# A minibinder against a Burkholderiales DUF861 protein

An arginine on a proline-rich loop is the landmark of this site on a DUF861 domain-containing protein from Burkholderiales. Beside the loop lie strands bearing acidic, basic and aromatic side chains. All structures and binding outcomes here were computed, and none came from an assay.

Target sequence: MPITLLKQTASITTLQPSPPPLRVLSGTSPTTSDLEVLLEGAGGSDTGVWECTPGRFERQIAKAELMHILTGSCTFTPTDGEAISFGAGDTVFFPQNTFGVWDVKETLRKVYVIFG

Starting 94-residue binder: NNLLEEAKRKAKLLKELKKFQKAFEEYAAVLFLAKGGKVSIEELVKALENAKKAWEYIEKNFKDDFIKFVSRYAYNEYKDDVDQAVKEVEEALQ

Backbone model:
């Protein structure tokens, strides 16, 4: 099985436009883009690069997801918990079935792993 | 030819996606009003059913196109938000 290399993910220019979040709380909807990478030998887990411009929205994270933040900043407030802020250089793990408010303060780019 | 058929399928998907996005936006507005006591539970259920119908049409007929032309990540994000909406209404009925 091949080794997959994502080089210089903060600098990738080929992200494809994605549909906006469905539950926008801010006046203008953020713009999102994604580069999905299918992994051989990962047991159904996936990775990719995702980018989102500033805005507030609610989102359900149904599958557990690990995020490494390349640039930008965000505050996430789970429905029944305390807010957590994170930005460039941080790694954050979201358990399955996490619902809450994303408040993207500076255009956020992340590498993600969604566990299958 | 192959490129023309892909363009037709993508255009059909984008049209249905816009219908769904509008229906879900309407659901979200009705949910907000329902939390304030300004609309009935029956209106909330109807708004959910409209959004679900539009999503299920995409899921049945355009799932592979969505994954191909957009991404599986984006498909699952939208699916997760629809599933959350179902949960919200089920809780309101209790």
């Amino acid at each position: 099985m091949p080794i997959t290399l994502l080089k210089q993910t903060a600098s990738i220019t080929t992200l494809q436009p994605s549909p906006p979040p469905l539950r926008v709380l801010s006046g203008t909807s953020p713009t999102t883009s994604d580069l999905e990478v299918l992994l051989e030998g990962a047991g159904g887990s996936d990775t990719g690069v995702w980018e989102c411009t500033p805005g507030r929205f609610e989102r359900q994270i149904a599958k557990a997801e690990l995020m490494h933040i390349l640039t930008g900043s965000c505050t996430f407030t789970p429905t029944d918990g305390e807010a957590i802020s994170f930005g460039a250089g941080d790694t954050v793990f979201f358990p399955q079935n996490t619902f809450g408010v994303w408040d993207v303060k500076e255009t956020l780019r992340k590498v993600y792993v969604i566990f299958g | 030819n192959n490129l023309l058929e892909e363009a037709k399928r993508k255009a059909k998907l984008l049209k249905e996606l816009k219908k769904f996005q509008k229906a879900f936006e309407e659901y979200a507005a009705v949910l907000f009003l329902a939390k304030g006591g300004k609309v009935s539970i029956e209106e909330l259920v109807k708004a959910l059913e409209n959004a679900k119908k539009a999503w299920e049409y995409i899921e049945k007929n355009f799932k592979d196109d969505f994954i191909k032309f957009v991404s599986r990540y984006a498909y699952n994000e939208y699916k997760d938000d629809v599933d959350q909406a179902v949960k919200e209404v089920e809780e309101a009925l209790q």

Each mutant was compared with its parent, the best design up to that point, and replaced it only if predicted to bind better.

## The proline-rich loop and neighbouring strands

Y78L changed a tyrosine on the binder's third helix that rested against target Pro19 and Leu22 and hydrogen-bonded to the Pro20 backbone. Under this mutation, predicted binding was worse. Leucine kept both packing contacts but had no hydroxyl, so the missing hydrogen bond was a likely cause.

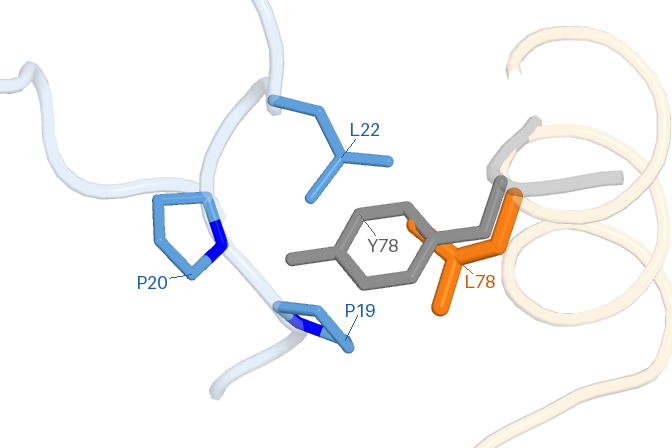
Y78L beside target Pro19, Pro20 and Leu22, with the old side chain gray, the new one orange and target residues blue. Here and below, any dashes link polar atoms that lie close in one sampled model; the text counts only contacts that most of the models share.

Y73H+D80F+A85I also altered the third helix. Tyr73 had packed against target Asp34, Trp50, Tyr112 and Ile114, with hydrogen bonds to Arg59, Glu65 and Lys110. Asp80 had touched target Gln60 and Ala62, and Ala85 had grazed Arg23. This binder was predicted to bind more weakly than the parent. Ile85 reached target Arg23, but His73 kept only Ile114 and Phe80 only Gln60. No single loss could be blamed.

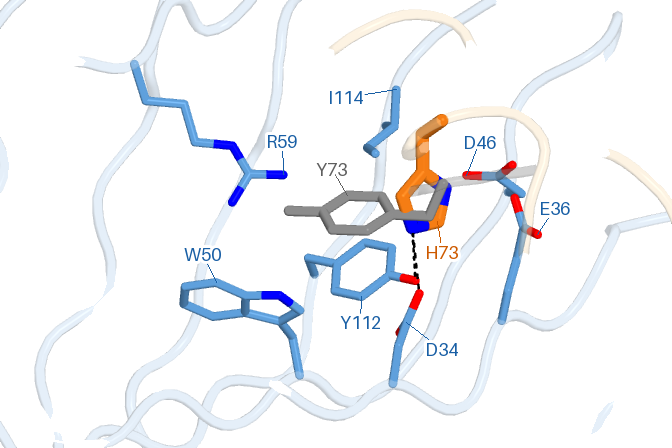
Y73H among target Asp34, Trp50, Arg59, Tyr112 and Ile114.

Y78F+D81P removed the Tyr78 hydroxyl and replaced Asp81, which touched target Leu22 and hydrogen-bonded to Arg23 through backbone. The mutant was expected to bind far less tightly. It adopted a different pose, with Phe78 against target Ser18 to Pro20 and Pro81 against Pro20 to Leu22. Both hydrogen bonds disappeared, and proline may also have distorted the helix.

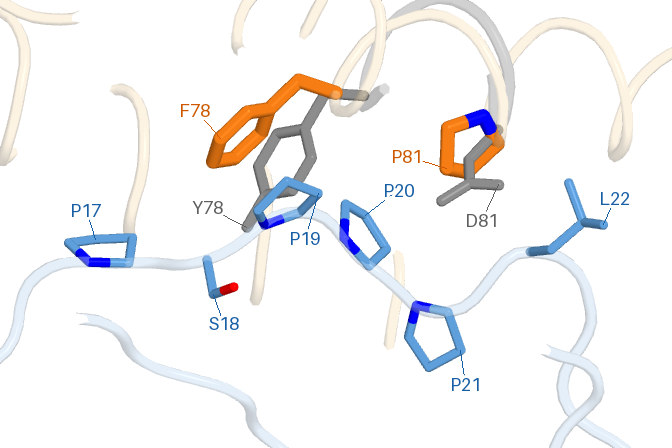
Y78F+D81P near target Pro17 to Leu22, with the old binder laid onto the new pose.

Y73A removed the ring that lay against target Trp50, Tyr112 and Ile114. Put simply, the binder was predicted to stick about as well as before. Ala73 made only a backbone hydrogen bond to target Glu36, while binder Ala74 gained contact with Pro19. Despite its many contacts, the tyrosine apparently contributed little overall. The parent was retained.

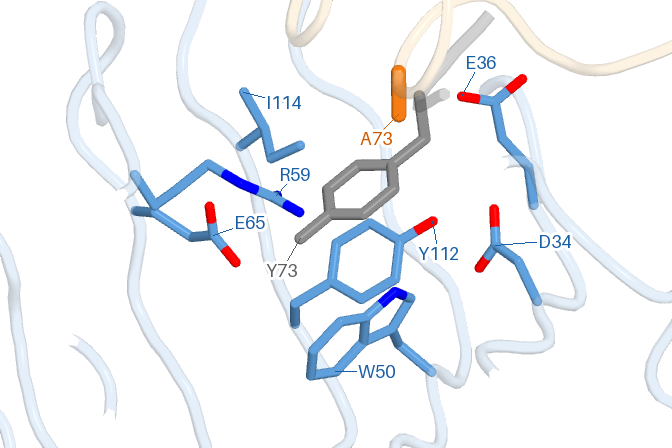
Y73A facing target Glu36, Trp50, Tyr112 and Ile114.

## Arg23 and the acidic patch

L17E+E88D changed first-helix Leu17, which only brushed target Pro19, and third-helix Glu88, which formed a salt bridge with Arg23. Against the parent, the predicted advantage lay heavily with the parent, and the mutant could not be placed reliably. The shorter aspartate may have fallen short of the arginine, or a charge at position 17 may have disturbed the binder's own packing.

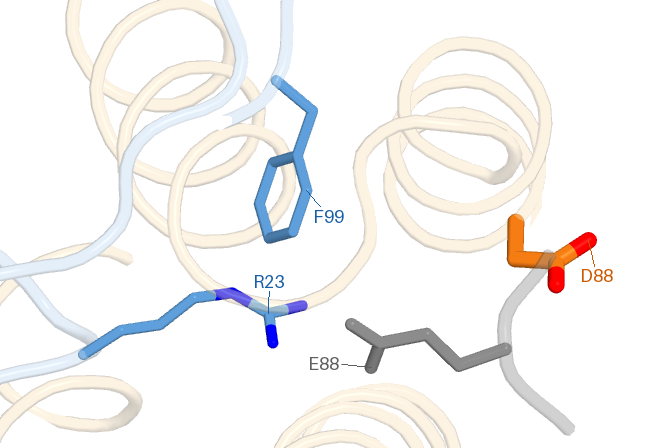
E88D near target Arg23 and Phe99, with the mutant laid onto the earlier pose.

F20M+R72A+Y73G replaced Tyr73 along with Phe20, which lay on target Leu22, and Arg72, which formed salt bridges with target Glu36 and Asp46. Modelled binding was much worse, with no trustworthy pose. Since alanine had been tolerated at position 73, losing that ring was an unlikely explanation by itself. Glycine's tendency to loosen helices, or the loss of arginine's charge, may have mattered.

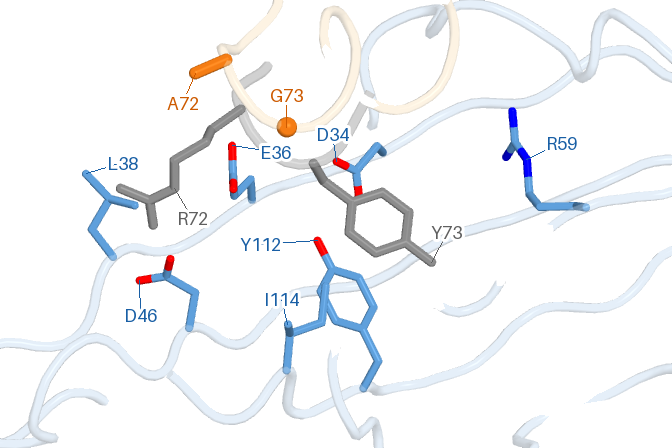
R72A+Y73G near target Asp34, Glu36, Asp46 and Tyr112.

A28M lengthened a first-helix residue that had no consistent contact with the target. This binder was predicted to bind more strongly, and it became the parent. Met28 lay against target Arg23, as did binder Asp81, although the salt bridge from Arg72 to target Glu36 was lost. Methionine probably supplied the reach to cover the arginine's hydrocarbon stem.

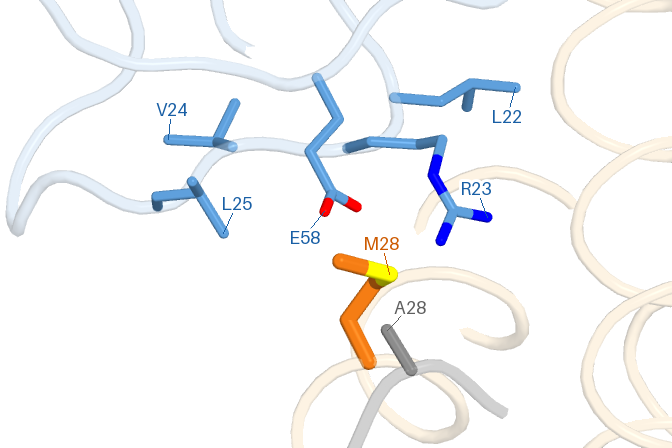
A28M beside target Leu22, Arg23, Val24 and Leu25.

R72L+Y78A replaced Arg72, still paired with target Asp46, and Tyr78, still on the proline-rich loop. The pair was expected to bind much less tightly, and no dependable pose emerged. Leucine could not pair with an acid, and alanine offered neither ring nor hydroxyl, so either mutation could have been responsible.

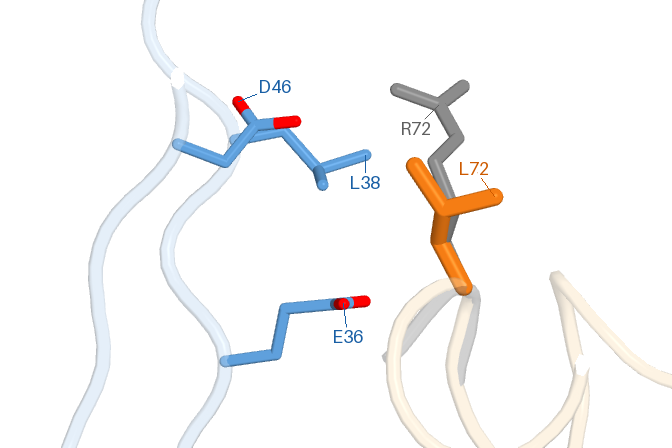
R72L near target Glu36, Leu38 and Asp46, with the mutant laid onto the earlier pose.

## Packing around Pro19 and Leu22

F24M+V70F+Y73R involved all three helices. Phe24 had touched target Leu22 and Arg23, Val70 had touched Pro19, and Tyr73 had covered Trp50, Tyr112 and Ile114. The mutations made the binder stick more tightly in the prediction, and all were carried forward. Met24 kept target Leu22, Phe70 spanned Ser18 and Pro19, and binder Phe66 joined it on Pro19. Arg73 retained the tyrosine's packing partners and added target Asp34. Fuller coverage of the proline and a positive charge near the acid were both plausible contributors.

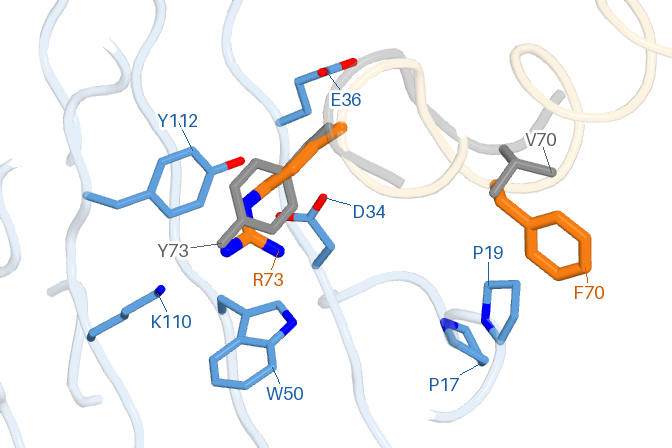
V70F+Y73R with target Pro19, Asp34, Glu36, Trp50 and Tyr112.

M24F+M28R+A74T changed residues resting on target Leu22, Arg23 and Pro19, respectively. The computed comparison was roughly a tie, and the parent stayed. Phe24 regained target Arg23, and Thr74 kept Pro19. Arg28 hydrogen-bonded to the backbone of target Leu22 and Val24 but brought its charge close to Arg23, so repulsion may have offset the gains.

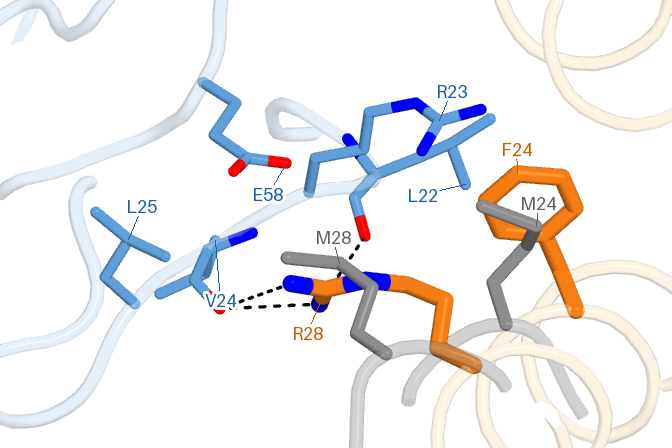
M24F+M28R beside target Leu22, Arg23 and Val24.

Y27Q+A74M+E88I replaced Tyr27, which skimmed target Arg23, Ala74 on Pro19, and Glu88, paired with Arg23 but near the like-charged target Glu58. Predicted binding was far worse, and the pose was too uncertain to read. Isoleucine could not form the salt bridge, though crowding by Met74 or the loss of Tyr27 could also have contributed.

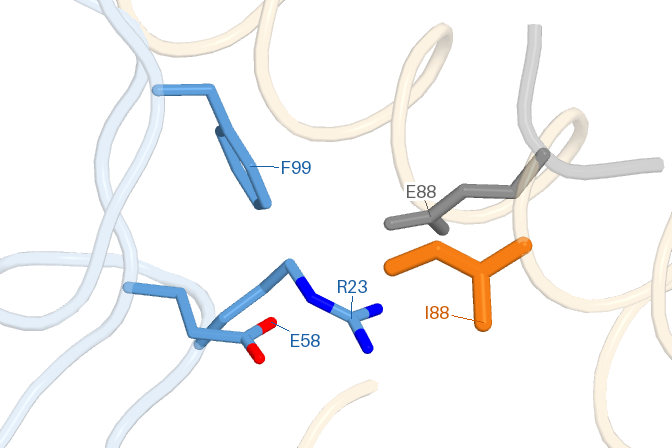
E88I near target Arg23, Glu58 and Phe99.

Y27V+F70I changed Tyr27 at the edge of target Arg23 and Phe70 on Ser18 and Pro19. This binder was predicted to bind far more weakly. Val27 made no lasting contact, Ile70 touched only target Pro19, and binder Phe66 left that proline. Aromatic rings often stack well on proline, which may explain part of the drop. Tyr27 may also have supported the binder's fold.

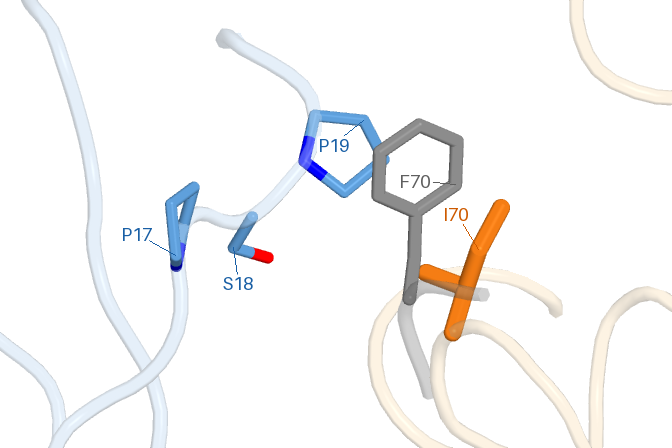
F70I against target Pro17, Ser18 and Pro19.

F20R+F69T+R73T replaced Phe20 on target Leu22, Phe69 with no regular target contact, and Arg73 across Asp34, Trp50, Tyr112 and Ile114. The mutant was expected to bind much less tightly. Arg20 still touched target Leu22, Thr69 grazed Pro17, and Thr73 hydrogen-bonded to Glu36 but lost arginine's packing. A small residue had been tolerated at 73 earlier, so swapping two phenylalanines for polar residues may have mattered more.

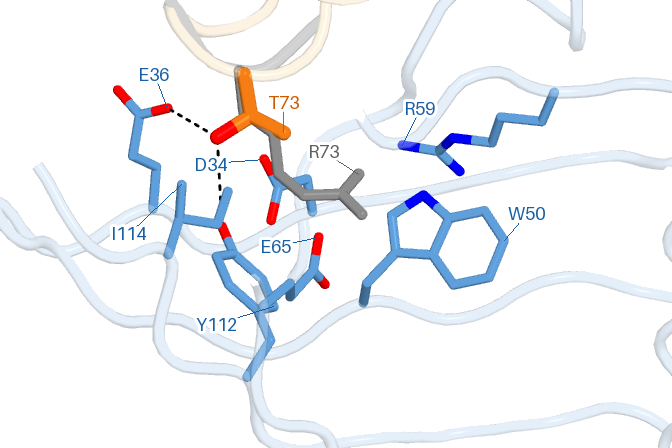
R73T facing target Asp34, Glu36, Trp50 and Tyr112.

F20L+E42D changed Phe20 on target Leu22 and second-helix Glu42, which had no stable contact. The binder was predicted to stick more tightly and became the parent. Leu20 stayed on target Leu22, Asp42 remained out of contact, and binder Met24 gained Arg23. The smaller leucine may have let the first helix settle against the loop, though the mutations were not tested separately.

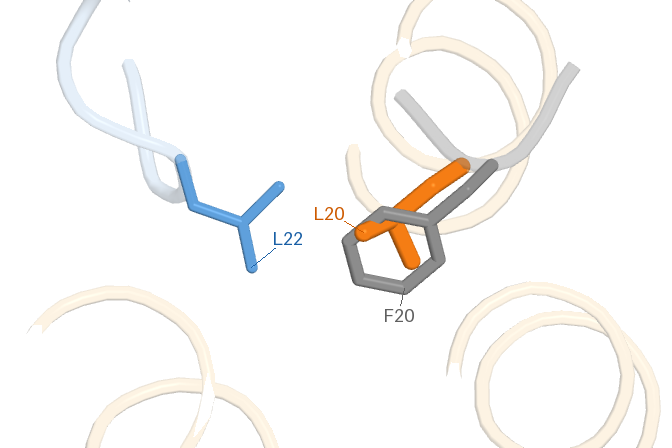
F20L against target Leu22.

## The rim and surrounding helices

M28Y+E77D+V82I changed Met28, by then on target Arg23 and Leu25, Glu77, paired with Arg59, and Val82, which scarcely reached Leu22. The predicted advantage went to the parent. Tyr28 hydrogen-bonded to target Arg23 and Glu58, Asp77 kept its salt bridge, and Ile82 packed against Leu22. However, binder Met24 lost target Arg23, and Arg73 traded a salt bridge with target Asp34 for one with Glu65, near the like-charged Lys110. These shifts may have outweighed the new contacts.

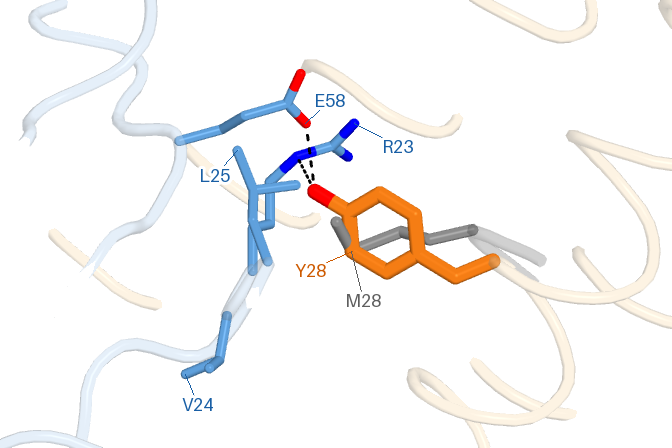
M28Y among target Arg23, Val24, Leu25 and Glu58.

E16D+W55F changed residues on the first and second helices, neither in sustained contact with the target. Predicted binding was essentially unaffected, and the parent was kept. The new residues made no steady contacts either, consistent with conservative changes outside the interface.

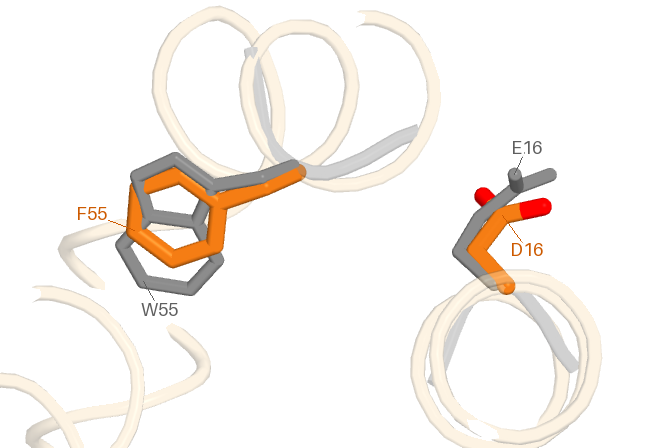
E16D+W55F, with no target residue close enough to be drawn.

## What the target favors

The best design carried F20L+F24M+A28M+E42D+V70F+Y73R and was predicted to bind far better than the start, with a confidently modelled interface.

Final sequence: NNLLEEAKRKAKLLKELKKLQKAMEEYMAVLFLAKGGKVSIDELVKALENAKKAWEYIEKNFKDDFIKFFSRRAYNEYKDDVDQAVKEVEEALQ

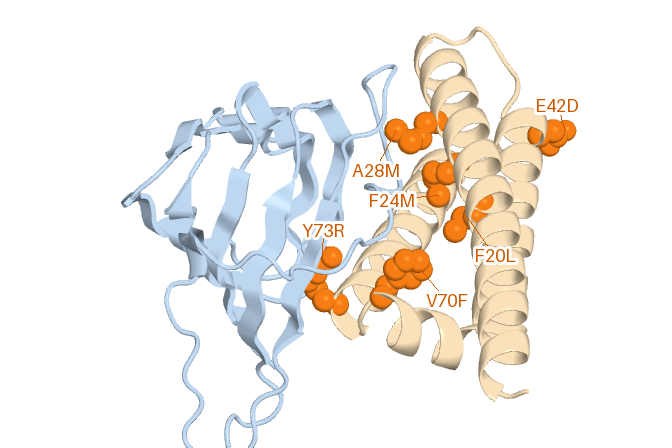
The final complex, with the target pale blue, the binder pale orange and side chains differing from the start as orange spheres.

The predictions favored nonpolar coverage of the target's loop: binder Leu20 and Met24 on Leu22, Phe66 and Phe70 on Pro19, and a long side chain at 28 against Arg23. Position 78 did best as tyrosine, which both packed and bonded to the loop's backbone. Single mutations supported only Met28 and Tyr78, so the other preferences were less certain.

Around that patch, the favored design used polar and charged residues. Binder Glu88 paired with target Arg23, Glu77 with Arg59 and Arg73 with Asp34, although position 73 had tolerated alanine. Binder Ser71 and Arg72 held target Asp34 and Glu36, while Asp80, Asp81 and Gln84 gathered around Gln60.

The predictions argued against replacing Tyr78 and, from combined mutants only, against proline or glycine in the third helix, charges at 17 or 20, and giving up Tyr27, Phe70, Arg72 or Glu88.